Design review: a minibinder against an IrrE N-terminal-like domain-containing protein

The site on this IrrE N-terminal-like domain-containing protein posed a problem of mixed chemistry. Its strands carried aliphatic and aromatic side chains, while the adjoining loops were rich in serine and threonine and included acidic residues. A binder had to cover nonpolar surface while compensating any polar groups it stripped of water.

Target sequence: MIVTMDEEYQELFNQVLDYARRRGVGFILTKELQPDTPSASDPAKSLVVINMCWRDQKQLPYIAAHEIGHCLDGDGSSILYFTTTANHSKYEYHANKKAFEILLPLTIDGDCQPDQINAVDWMGKLHIPSWEVDSVQESVAEYLF

Starting minibinder, 84 residues: QNYDADVALSKDEDGTYNINTDIDPDDPDYEEKKKSILKRYLPLILFMIGHGLEPKPVKLDVDPKSSFKYTKEELEELYEKYKN

This is the structural model for those sequences.
């Protein structure tokens, strides 16, 4: 295997996992899956499974934060295998809002003014789907105010 | 992720697994999309079940557009069918 994560993205990914550990969310990092197999979460067990062979390695910090987000505020629901590219279901909305709450403090200085943040550029660096722009902007406002 | 469907796993009280999706059952590409979902997700589903990560037997509080119902044995048979 030659697929490696850029040091900057590996550092962010590790910070996301450190966040999970502090919040009581466990994780399994696996290379046993295929490059097109999504990651998953088990909210009832507060555990996430991250496919380390995922075809878009720059997206792994967001993917991890998203799956951890499914586990935050756990309610004993069934396993959620939401792999959304175009869906705004309540499960995906919640998970994404939590993911942005994790990622923003790790990537954006809390002293930034709101007009200093380019949400589209931030999303582009993390490979966050473009249709999430409204929820990202909402989360940026919540983080800075 | 640029996948074309939401997918979630749940379990009925009788022990069957539901692969729940937002694929429209009237979609003219329904069978092709279903096969694509199964091929991509079965490795993950069986990996999680093998690690003891199973959904609790609960009723869904969100109605999926479509749901594929299988026993564990049927999931294993589908995985063998699609892995090649």
């Amino acid at each position: 295997m030659i697929v490696t994560m850029d040091e900057e993205y590996q550092e962010l990914f590790n910070q996301v996992l450190d966040y999970a550990r502090r919040r009581g969310v466990g994780f399994i990092l696996t290379k046993e899956l295929q490059p097109d197999t999504p990651s998953a979460s088990d909210p009832a067990k507060s555990l996430v499974v991250i496919n380390m062979c995922w075809r878009d390695q720059k997206q792994l910090p967001y993917i991890a934060a998203h799956e951890i987000g499914h586990c935050l505020d756990g309610d004993g629901s069934s396993i959620l295998y939401f792999t959304t590219t175009a869906n705004h279901s309540k499960y995906e909305y919640h998970a994404n809002k939590k993911a942005f709450e994790i990622l923003l403090p790790l990537t954006i200085d809390g002293d930034c003014q709101p007009d200093q943040i380019n949400a589209v550029d931030w999303m582009g660096k993390l490979h966050i789907p473009s249709w999430e722009v409204d929820s990202v902007q909402e989360s940026v406002a919540e983080y800075l105010f | 992720q640029n996948y074309d469907a939401d997918v979630a796993l749940s379990k009925d009280e009788d022990g069957t697994y539901n692969i729940n999706t937002d694929i429209d059952p009237d979609d003219p590409d329904y069978e092709e999309k279903k096969k694509s979902i199964l091929k991509r997700y079965l490795p993950l589903i069986l990996f999680m079940i093998g690690h003891g990560l199973e959904p609790k037997p609960v009723k869904l509080d969100v109605d999926p557009k479509s749901s594929f119902k299988y026993t564990k044995e049927e999931l294993e048979e589908l995985y063998e069918k699609y892995k090649n």

Every structure and binding verdict here came from computation rather than experiment. A script chose the replacements, making each variant from the best design so far, called the reference. Residues belong to the binder unless identified as the target's.

1. The first variant combined Y3T, F47T and L53N. Tyr3 had no stable contact, Phe47 in the first helix lay against target Ile28, Thr30, Glu32, Leu33 and Val49, and loop residue Leu53 met target Lys45 and Leu47. Predicted binding worsened, and the starting design remained the reference. The variant could not be placed reliably, perhaps because small polar side chains covered these largely nonpolar patches poorly.

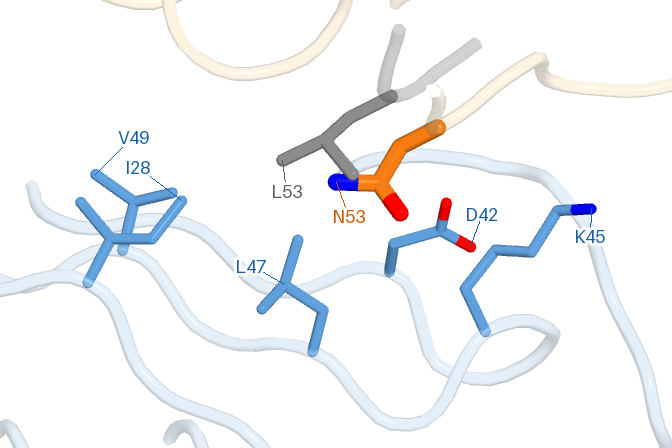
L53N is shown near target Lys45, Leu47 and Val49, with the old side chain gray, the new one orange and target residues blue. Here and below, any dashes link polar atoms that lie close in one sampled model; the discussion ignores those that don't recur across predictions.

2. E54K alone reversed the charge of a loop residue that grazed target Asp42 and Ile79. Its computed affinity trailed that of the reference, and no dependable binding geometry emerged. The contacts did not explain this, since a lysine near an aspartate might have seemed favorable.

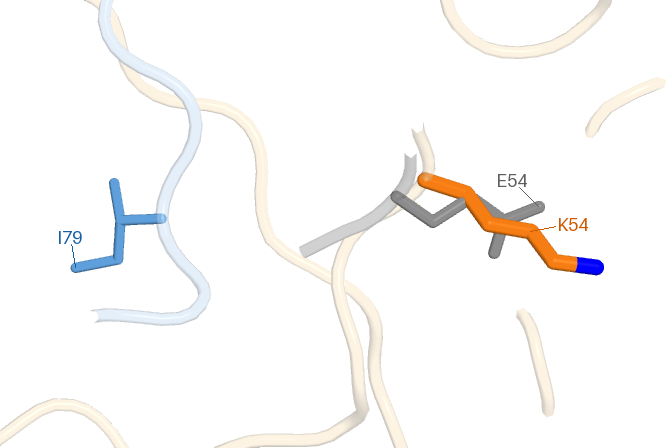
E54K is shown beside target Ile79.

3. L9F, K56P and V62I came together. Strand residue Leu9 rested on target Tyr81; among the loop residues, Lys56 brushed target Ala44 and Val62 had no regular partner. The set was expected to leave the complex about as strong as before, and was not kept. Ile62 reached target Tyr91, but Phe9 only skimmed target Ile79 and Leu80, Pro56 made no lasting contact, and Asp22 lost its hydrogen bond to target Asn87. Gains and losses may have cancelled.

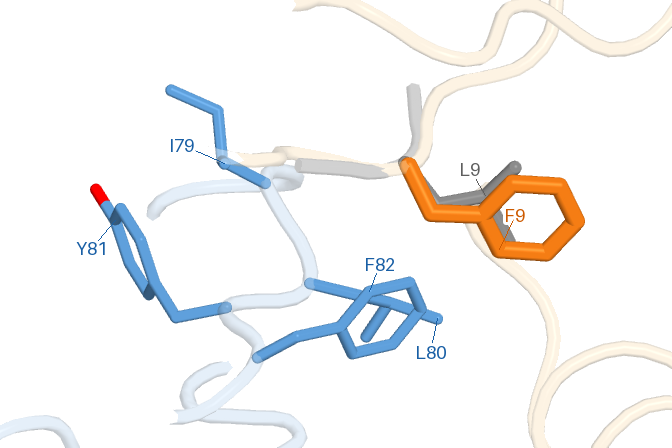
L9F is shown with target Ile79, Leu80, Tyr81 and Phe82.

4. L9M, L44F and D61E altered Leu9 on target Tyr81, helical Leu44 on target Pro38, Ala40 and Tyr81, and loop residue Asp61 at the edge of target Tyr91. Under these replacements, the modelled interface became much weaker. No trustworthy arrangement was found. A phenyl ring may have been too bulky at position 44, although that change was not isolated.

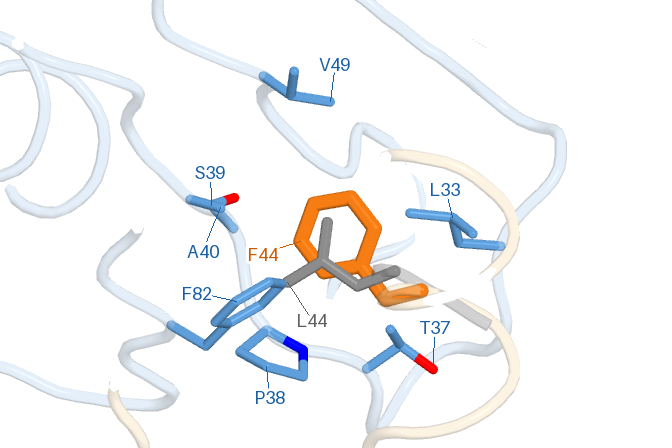
L44F is shown among target Pro38, Ala40, Val49 and Phe82.

5. L60E, V62I and K72L changed peripheral positions. Loop residue Leu60 lightly touched target Ser78, while Val62 and Lys72, the latter in the second helix, had no consistent contacts. Predicted binding improved, and this variant became the reference. Ile62 settled against target Ile79, Leu44 added target Ser39, and Asp6 hydrogen-bonded to the backbone of target His88. These gains may have outweighed Glu60 approaching the like-charged target Asp75 and Asp22 losing its bond to target Asn87. Leu72 stayed out of contact, and no single replacement could be credited.

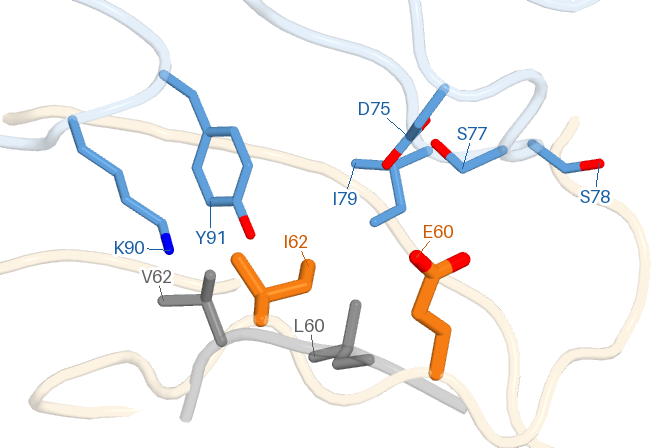
L60E and V62I are shown near target Asp75, Ser78, Ile79 and Tyr91.

6. A5L, L44R and L53R followed. The backbone of loop residue Ala5 bonded to target Thr84, Leu44 met target Pro38, Ser39, Ala40 and Phe82, and Leu53 met target Lys45 and Leu47. Computed affinity fell far below that of the reference, with no credible placement. Burying Arg44 in a nonpolar patch and setting Arg53 beside a lysine were both plausible costs.

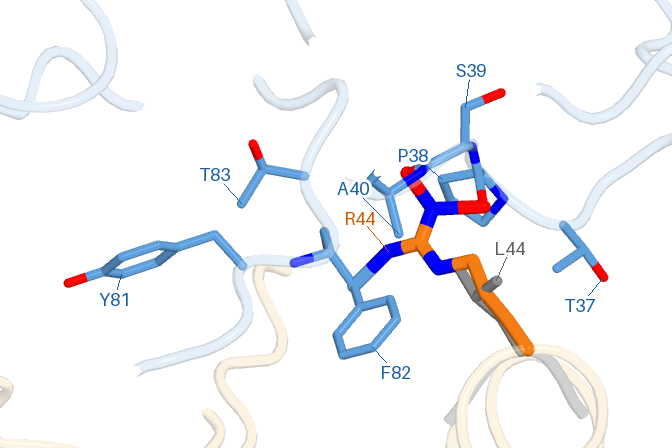
L44R is shown with target Pro38, Ser39, Ala40 and Phe82.

7. D22G, E54L and E60L removed acidic loop side chains. Asp22 grazed target His88, Glu54 skirted target Asp42, Lys45 and Leu80, and Glu60 sat near target Asp75. The replacements were expected to weaken the complex greatly. Its geometry was left uncertain, and such faint original contacts did not account for the loss.

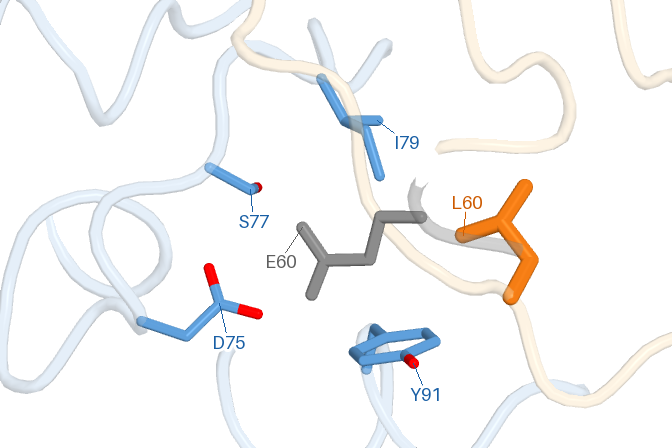
E60L is shown near target Asp75 and Ile79, with the variant laid onto the earlier design's pose.

8. L44I alone moved the branch point of the helical side chain facing target Pro38, Ser39, Ala40 and Phe82. The modelled interface became stronger, and this variant became the reference. Ile44 contacted target Thr37, Pro38, Ala40, Val49 and Phe82. Tyr41 gained a hydrogen bond to the backbone of target Thr83 and Met48 reached target Ser41, although Arg40 lost its backbone bond to target Thr37. Because leucine and isoleucine are nonpolar isomers, better shape fit was the likely cause.

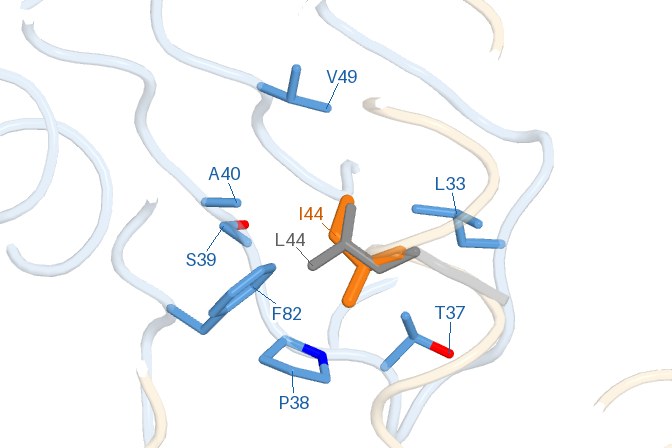
L44I is shown among target Thr37, Pro38, Ala40, Val49 and Phe82.

9. L9M, K34F and I45F spanned the strand and first helix. Leu9 paired backbones with target Leu80 and lay against target Leu80 and Phe82, Ile45 shared that phenylalanine, and Lys34 had no stable partner. Predicted binding worsened sharply. Met9 kept only the backbone pairing, Phe45 shifted to target Leu80, and Phe34 remained unengaged. Hydrogen bonds from Asp4 and Asp6 to target Thr84, Thr85 and Ser89 were lost, suggesting that disturbed packing around target Phe82 spread to the adjoining loop.

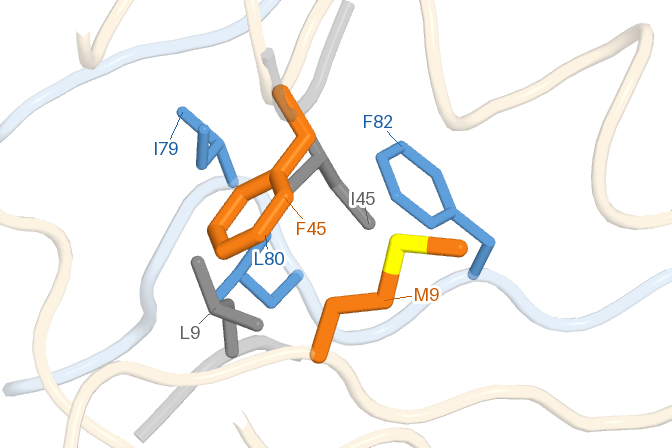
L9M and I45F are shown with target Ile79, Leu80 and Phe82.

10. V7A, E54R and D63L replaced strand residue Val7 on target Phe82, Glu54 at the fringe of target Asp42 and Leu80, and the unengaged loop residue Asp63. Computed affinity trailed the reference by a wide margin. Ala7 paired backbones with target Phe82 but lost the packing, and neither Arg54 nor Leu63 held a contact. Arg40 reached target Thr84 and Gly52 bonded to target Lys45, while Asp4 and Ala5 lost bonds to target Thr85 and Thr84, respectively. Both the smaller side chain at 7 and the charge reversal at 54 may have contributed.

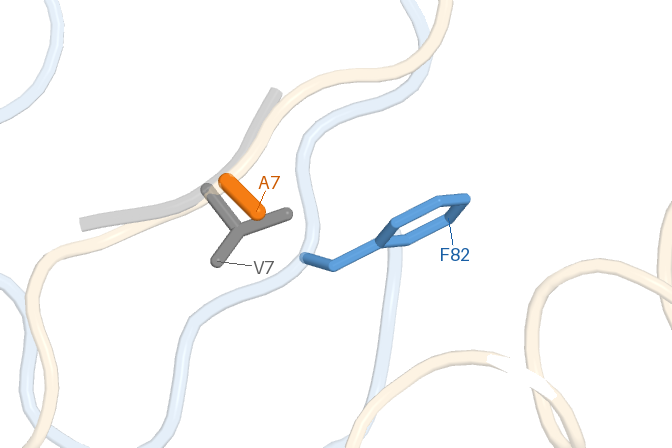
V7A is shown beside target Phe82.

11. I62T alone put a hydroxyl into the loop position resting on target Ile79. It was expected to leave the strength of the complex essentially unchanged, and the reference kept Ile62. Thr62 preserved the contact, while Asp6 came near the like-charged target Glu92. This position apparently did not need a wholly nonpolar side chain.

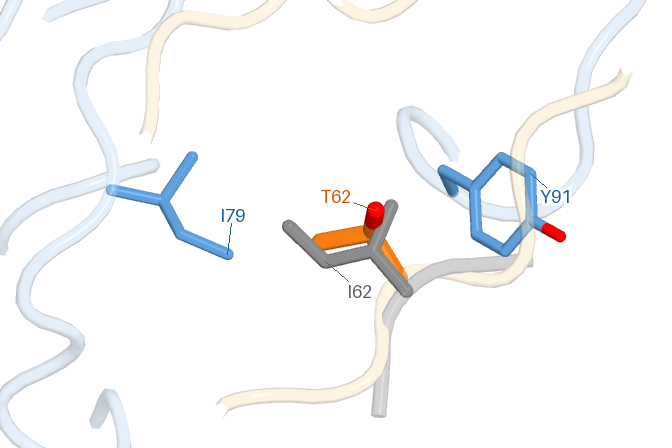
I62T is shown with target Ile79 and Tyr91.

12. D6T, F47N and I62R were combined. Loop residue Asp6 leaned on target His88 and hydrogen-bonded to target Ser89, Phe47 covered the patch around target Ile28 and Val49, and Ile62 met target Ile79. The modelled interface became weaker. Thr6 made only glancing contacts, and Asn47 bonded to target Glu32 but packed only against target Leu33. Arg62 added target Tyr91 and a bond to target Tyr81, while Asp4 and Tyr41 lost bonds. The new contacts probably could not repay the lost aromatic cover and loop bonding.

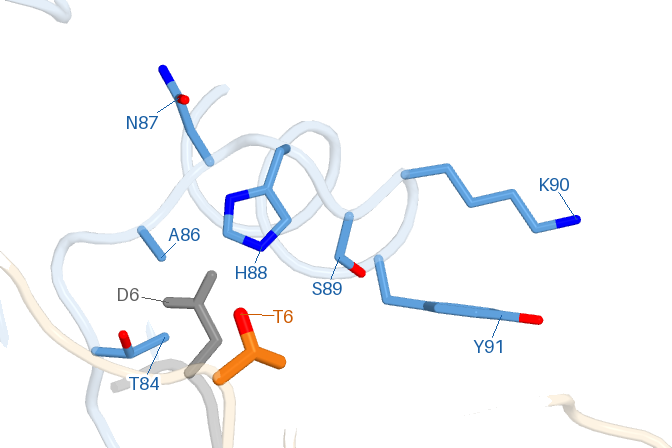
D6T is shown near target Thr84, Ala86, His88 and Ser89.

13. D4G, Y41N and E60L came next. Loop residue Asp4 hydrogen-bonded to target Thr84 and Thr85, helical Tyr41 covered target Pro38 and Phe82 while bonding to the backbone of target Thr83, and Glu60 had no persistent contact. Predicted binding worsened. Gly4 and Asn41 scarcely reached the target, and Leu60 found no partner. Ala5 and Asp6 also lost bonds, so the shorter side chains may have loosened the hold on the target's polar loop.

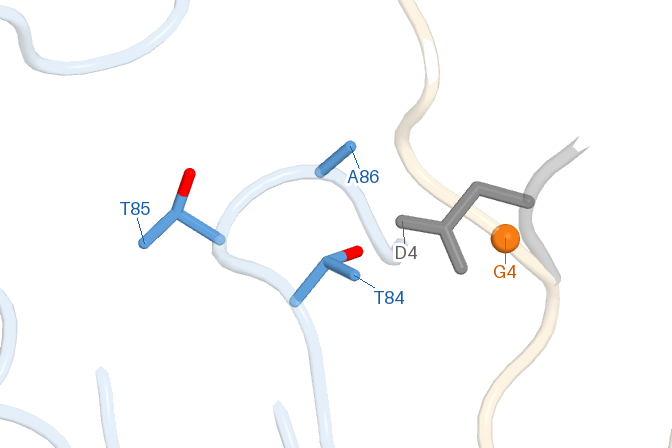
D4G is shown with target Thr84, Thr85 and Ala86.

14. V7L, E54K and K56G changed Val7 on target Phe82, Glu54 near target Asp42 and Leu80, and Lys56 on target Ser78. Computed affinity dropped far behind that of the reference. Leu7 still met target Phe82, Lys54 made only faint contacts, and Gly56 paired backbones with target Ser78. The contacts explained little, though E54K had already been unfavorable alone.

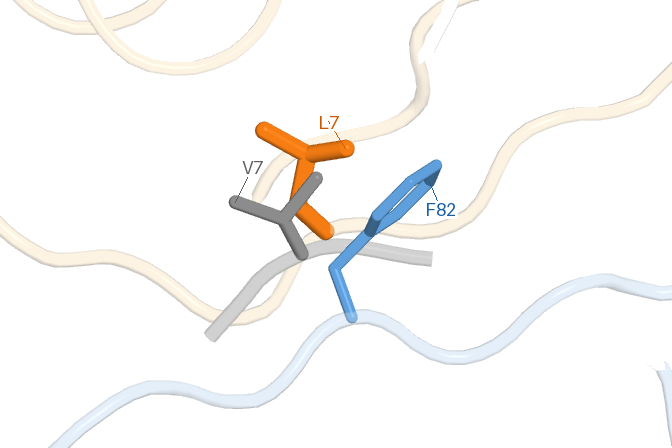
V7L is shown beside target Phe82.

15. A5G, I44L and E60M altered Ala5, bonded through its backbone to target Thr84, Ile44 in the patch around target Pro38, and the unengaged Glu60. The modelled interface became much weaker. Gly5 kept its bond and Met60 stayed free, but Leu44 missed target Thr37 and Val49, and Asp4 lost bonds to target Thr84 and Thr85. Reversing the earlier gain at 44 probably contributed, perhaps compounded by glycine's flexibility.

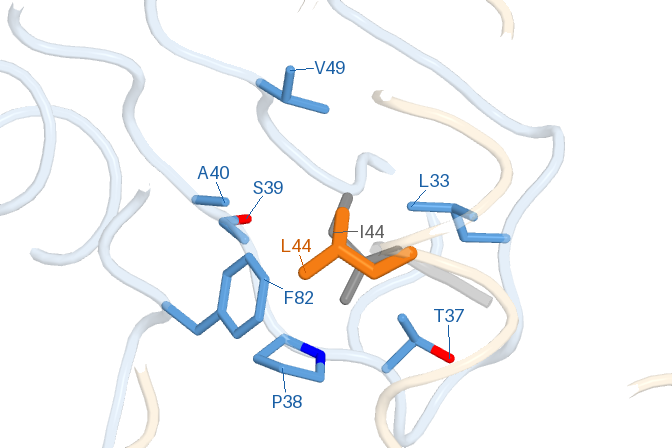
I44L is shown among target Thr37, Pro38, Ala40, Val49 and Phe82.

16. D6H, A8L and E54W enlarged Asp6 at target His88 and Ser89, strand residue Ala8 on target Tyr81, and Glu54 near target Asp42 and Leu80. Predicted binding worsened greatly. His6 merely brushed target Ser89, Leu8 left target Tyr81 to graze target Ile79, and Trp54 found no close packing. Asp4 and Ala5 lost bonds too, suggesting that added bulk displaced this segment.

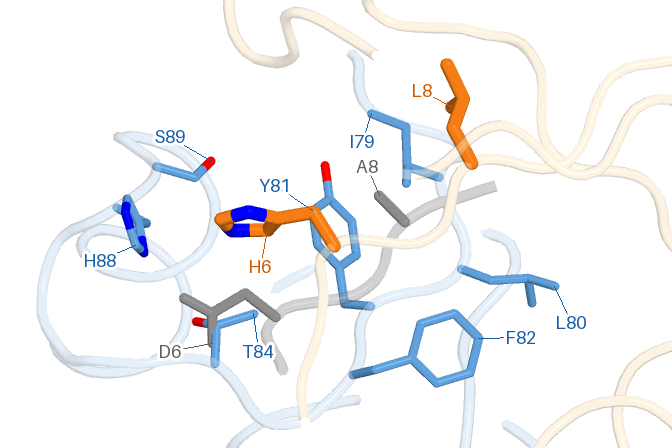
D6H and A8L are shown with target Ile79, Tyr81, His88 and Ser89.

17. L9A, I44L and F47L exchanged nonpolar residues for others. Leu9 lay on target Leu80 and Phe82, Ile44 spanned target Pro38, Val49 and their neighbors, and Phe47 covered the patch around target Ile28. Computed affinity fell far short of the reference, and no reliable bound structure emerged. Hydrophobicity without matching size and shape was apparently insufficient.

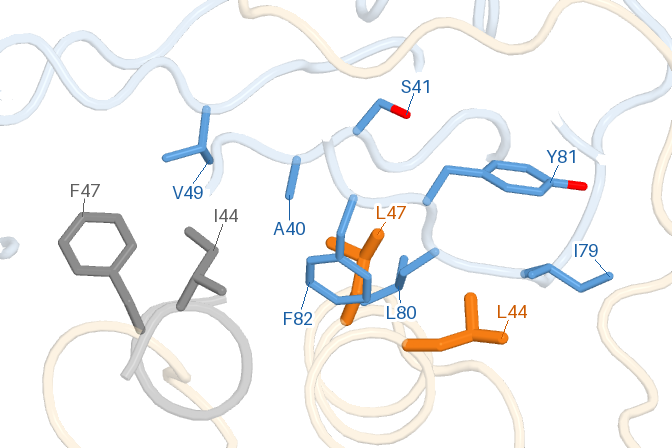
I44L and F47L are shown with target Ala40, Val49 and Phe82, with the variant laid onto the earlier design's pose.

18. D4T, I45E and F47D replaced Asp4 at target Thr84 and Thr85, Ile45 on target Phe82, and Phe47 over the patch including target Ile28 and Glu32. They were expected to weaken the complex severely. The binder could not be positioned with confidence. Burying carboxylates against nonpolar surface was a likely penalty, and Asp47 may also have repelled target Glu32.

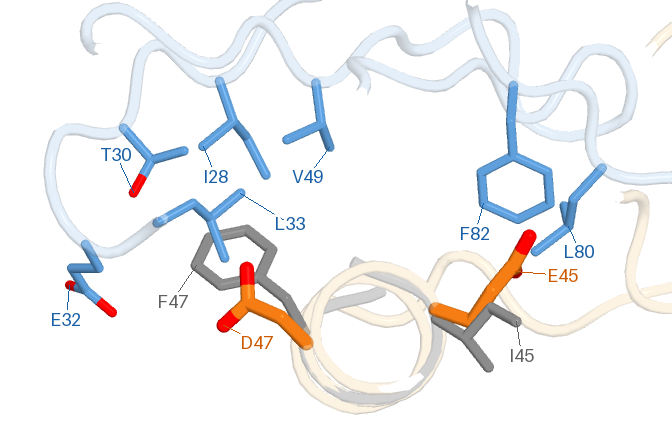
F47D and I45E are shown near target Ile28, Glu32 and Phe82, with the variant laid onto the earlier design's pose.

The best design was variant 8, which carried L44I, L60E, V62I and K72L. It had a confidently modelled interface and was predicted to bind far better than the start.

Final sequence: QNYDADVALSKDEDGTYNINTDIDPDDPDYEEKKKSILKRYLPIILFMIGHGLEPKPVKEDIDPKSSFKYTLEELEELYEKYKN

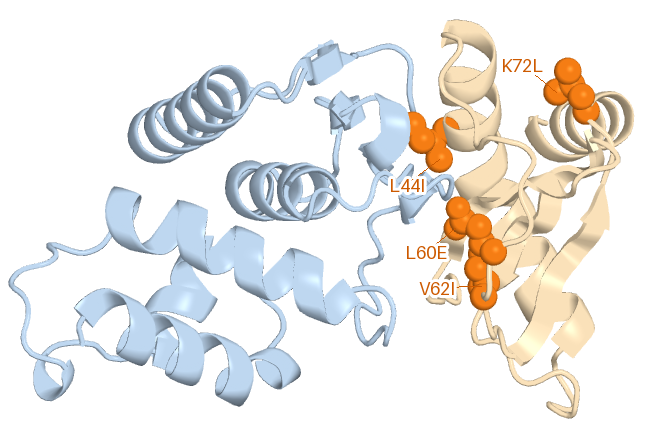
The final complex is shown with the target pale blue, the binder pale orange and side chains differing from the start as orange spheres.

The predictions favored a closely fitted nonpolar helix face: isoleucine at 44 against target Pro38, Ala40 and Val49, phenylalanine at 47 over target Ile28 and Leu33, and Met48 and loop residue Leu53 extending the cover. Val7, Leu9, Tyr41, Ile44 and Ile45 surrounded target Phe82, while the small Ala8 met target Tyr81 and Leu9 paired backbones with target Leu80. At the polar edge, they favored aspartates at 4 and 6, bonding to target Thr84, Thr85 and Ser89.

Single replacements supported isoleucine over leucine at 44, glutamate over lysine at 54, and either isoleucine or threonine at 62; the other preferences rested on contacts and combined changes. On that evidence, the predictions favored keeping Glu54 despite its faint contacts, and avoiding charge or extra bulk at 44 and 45, smaller side chains at 41 and 47, and changes that loosened residues 4 to 9 from the target.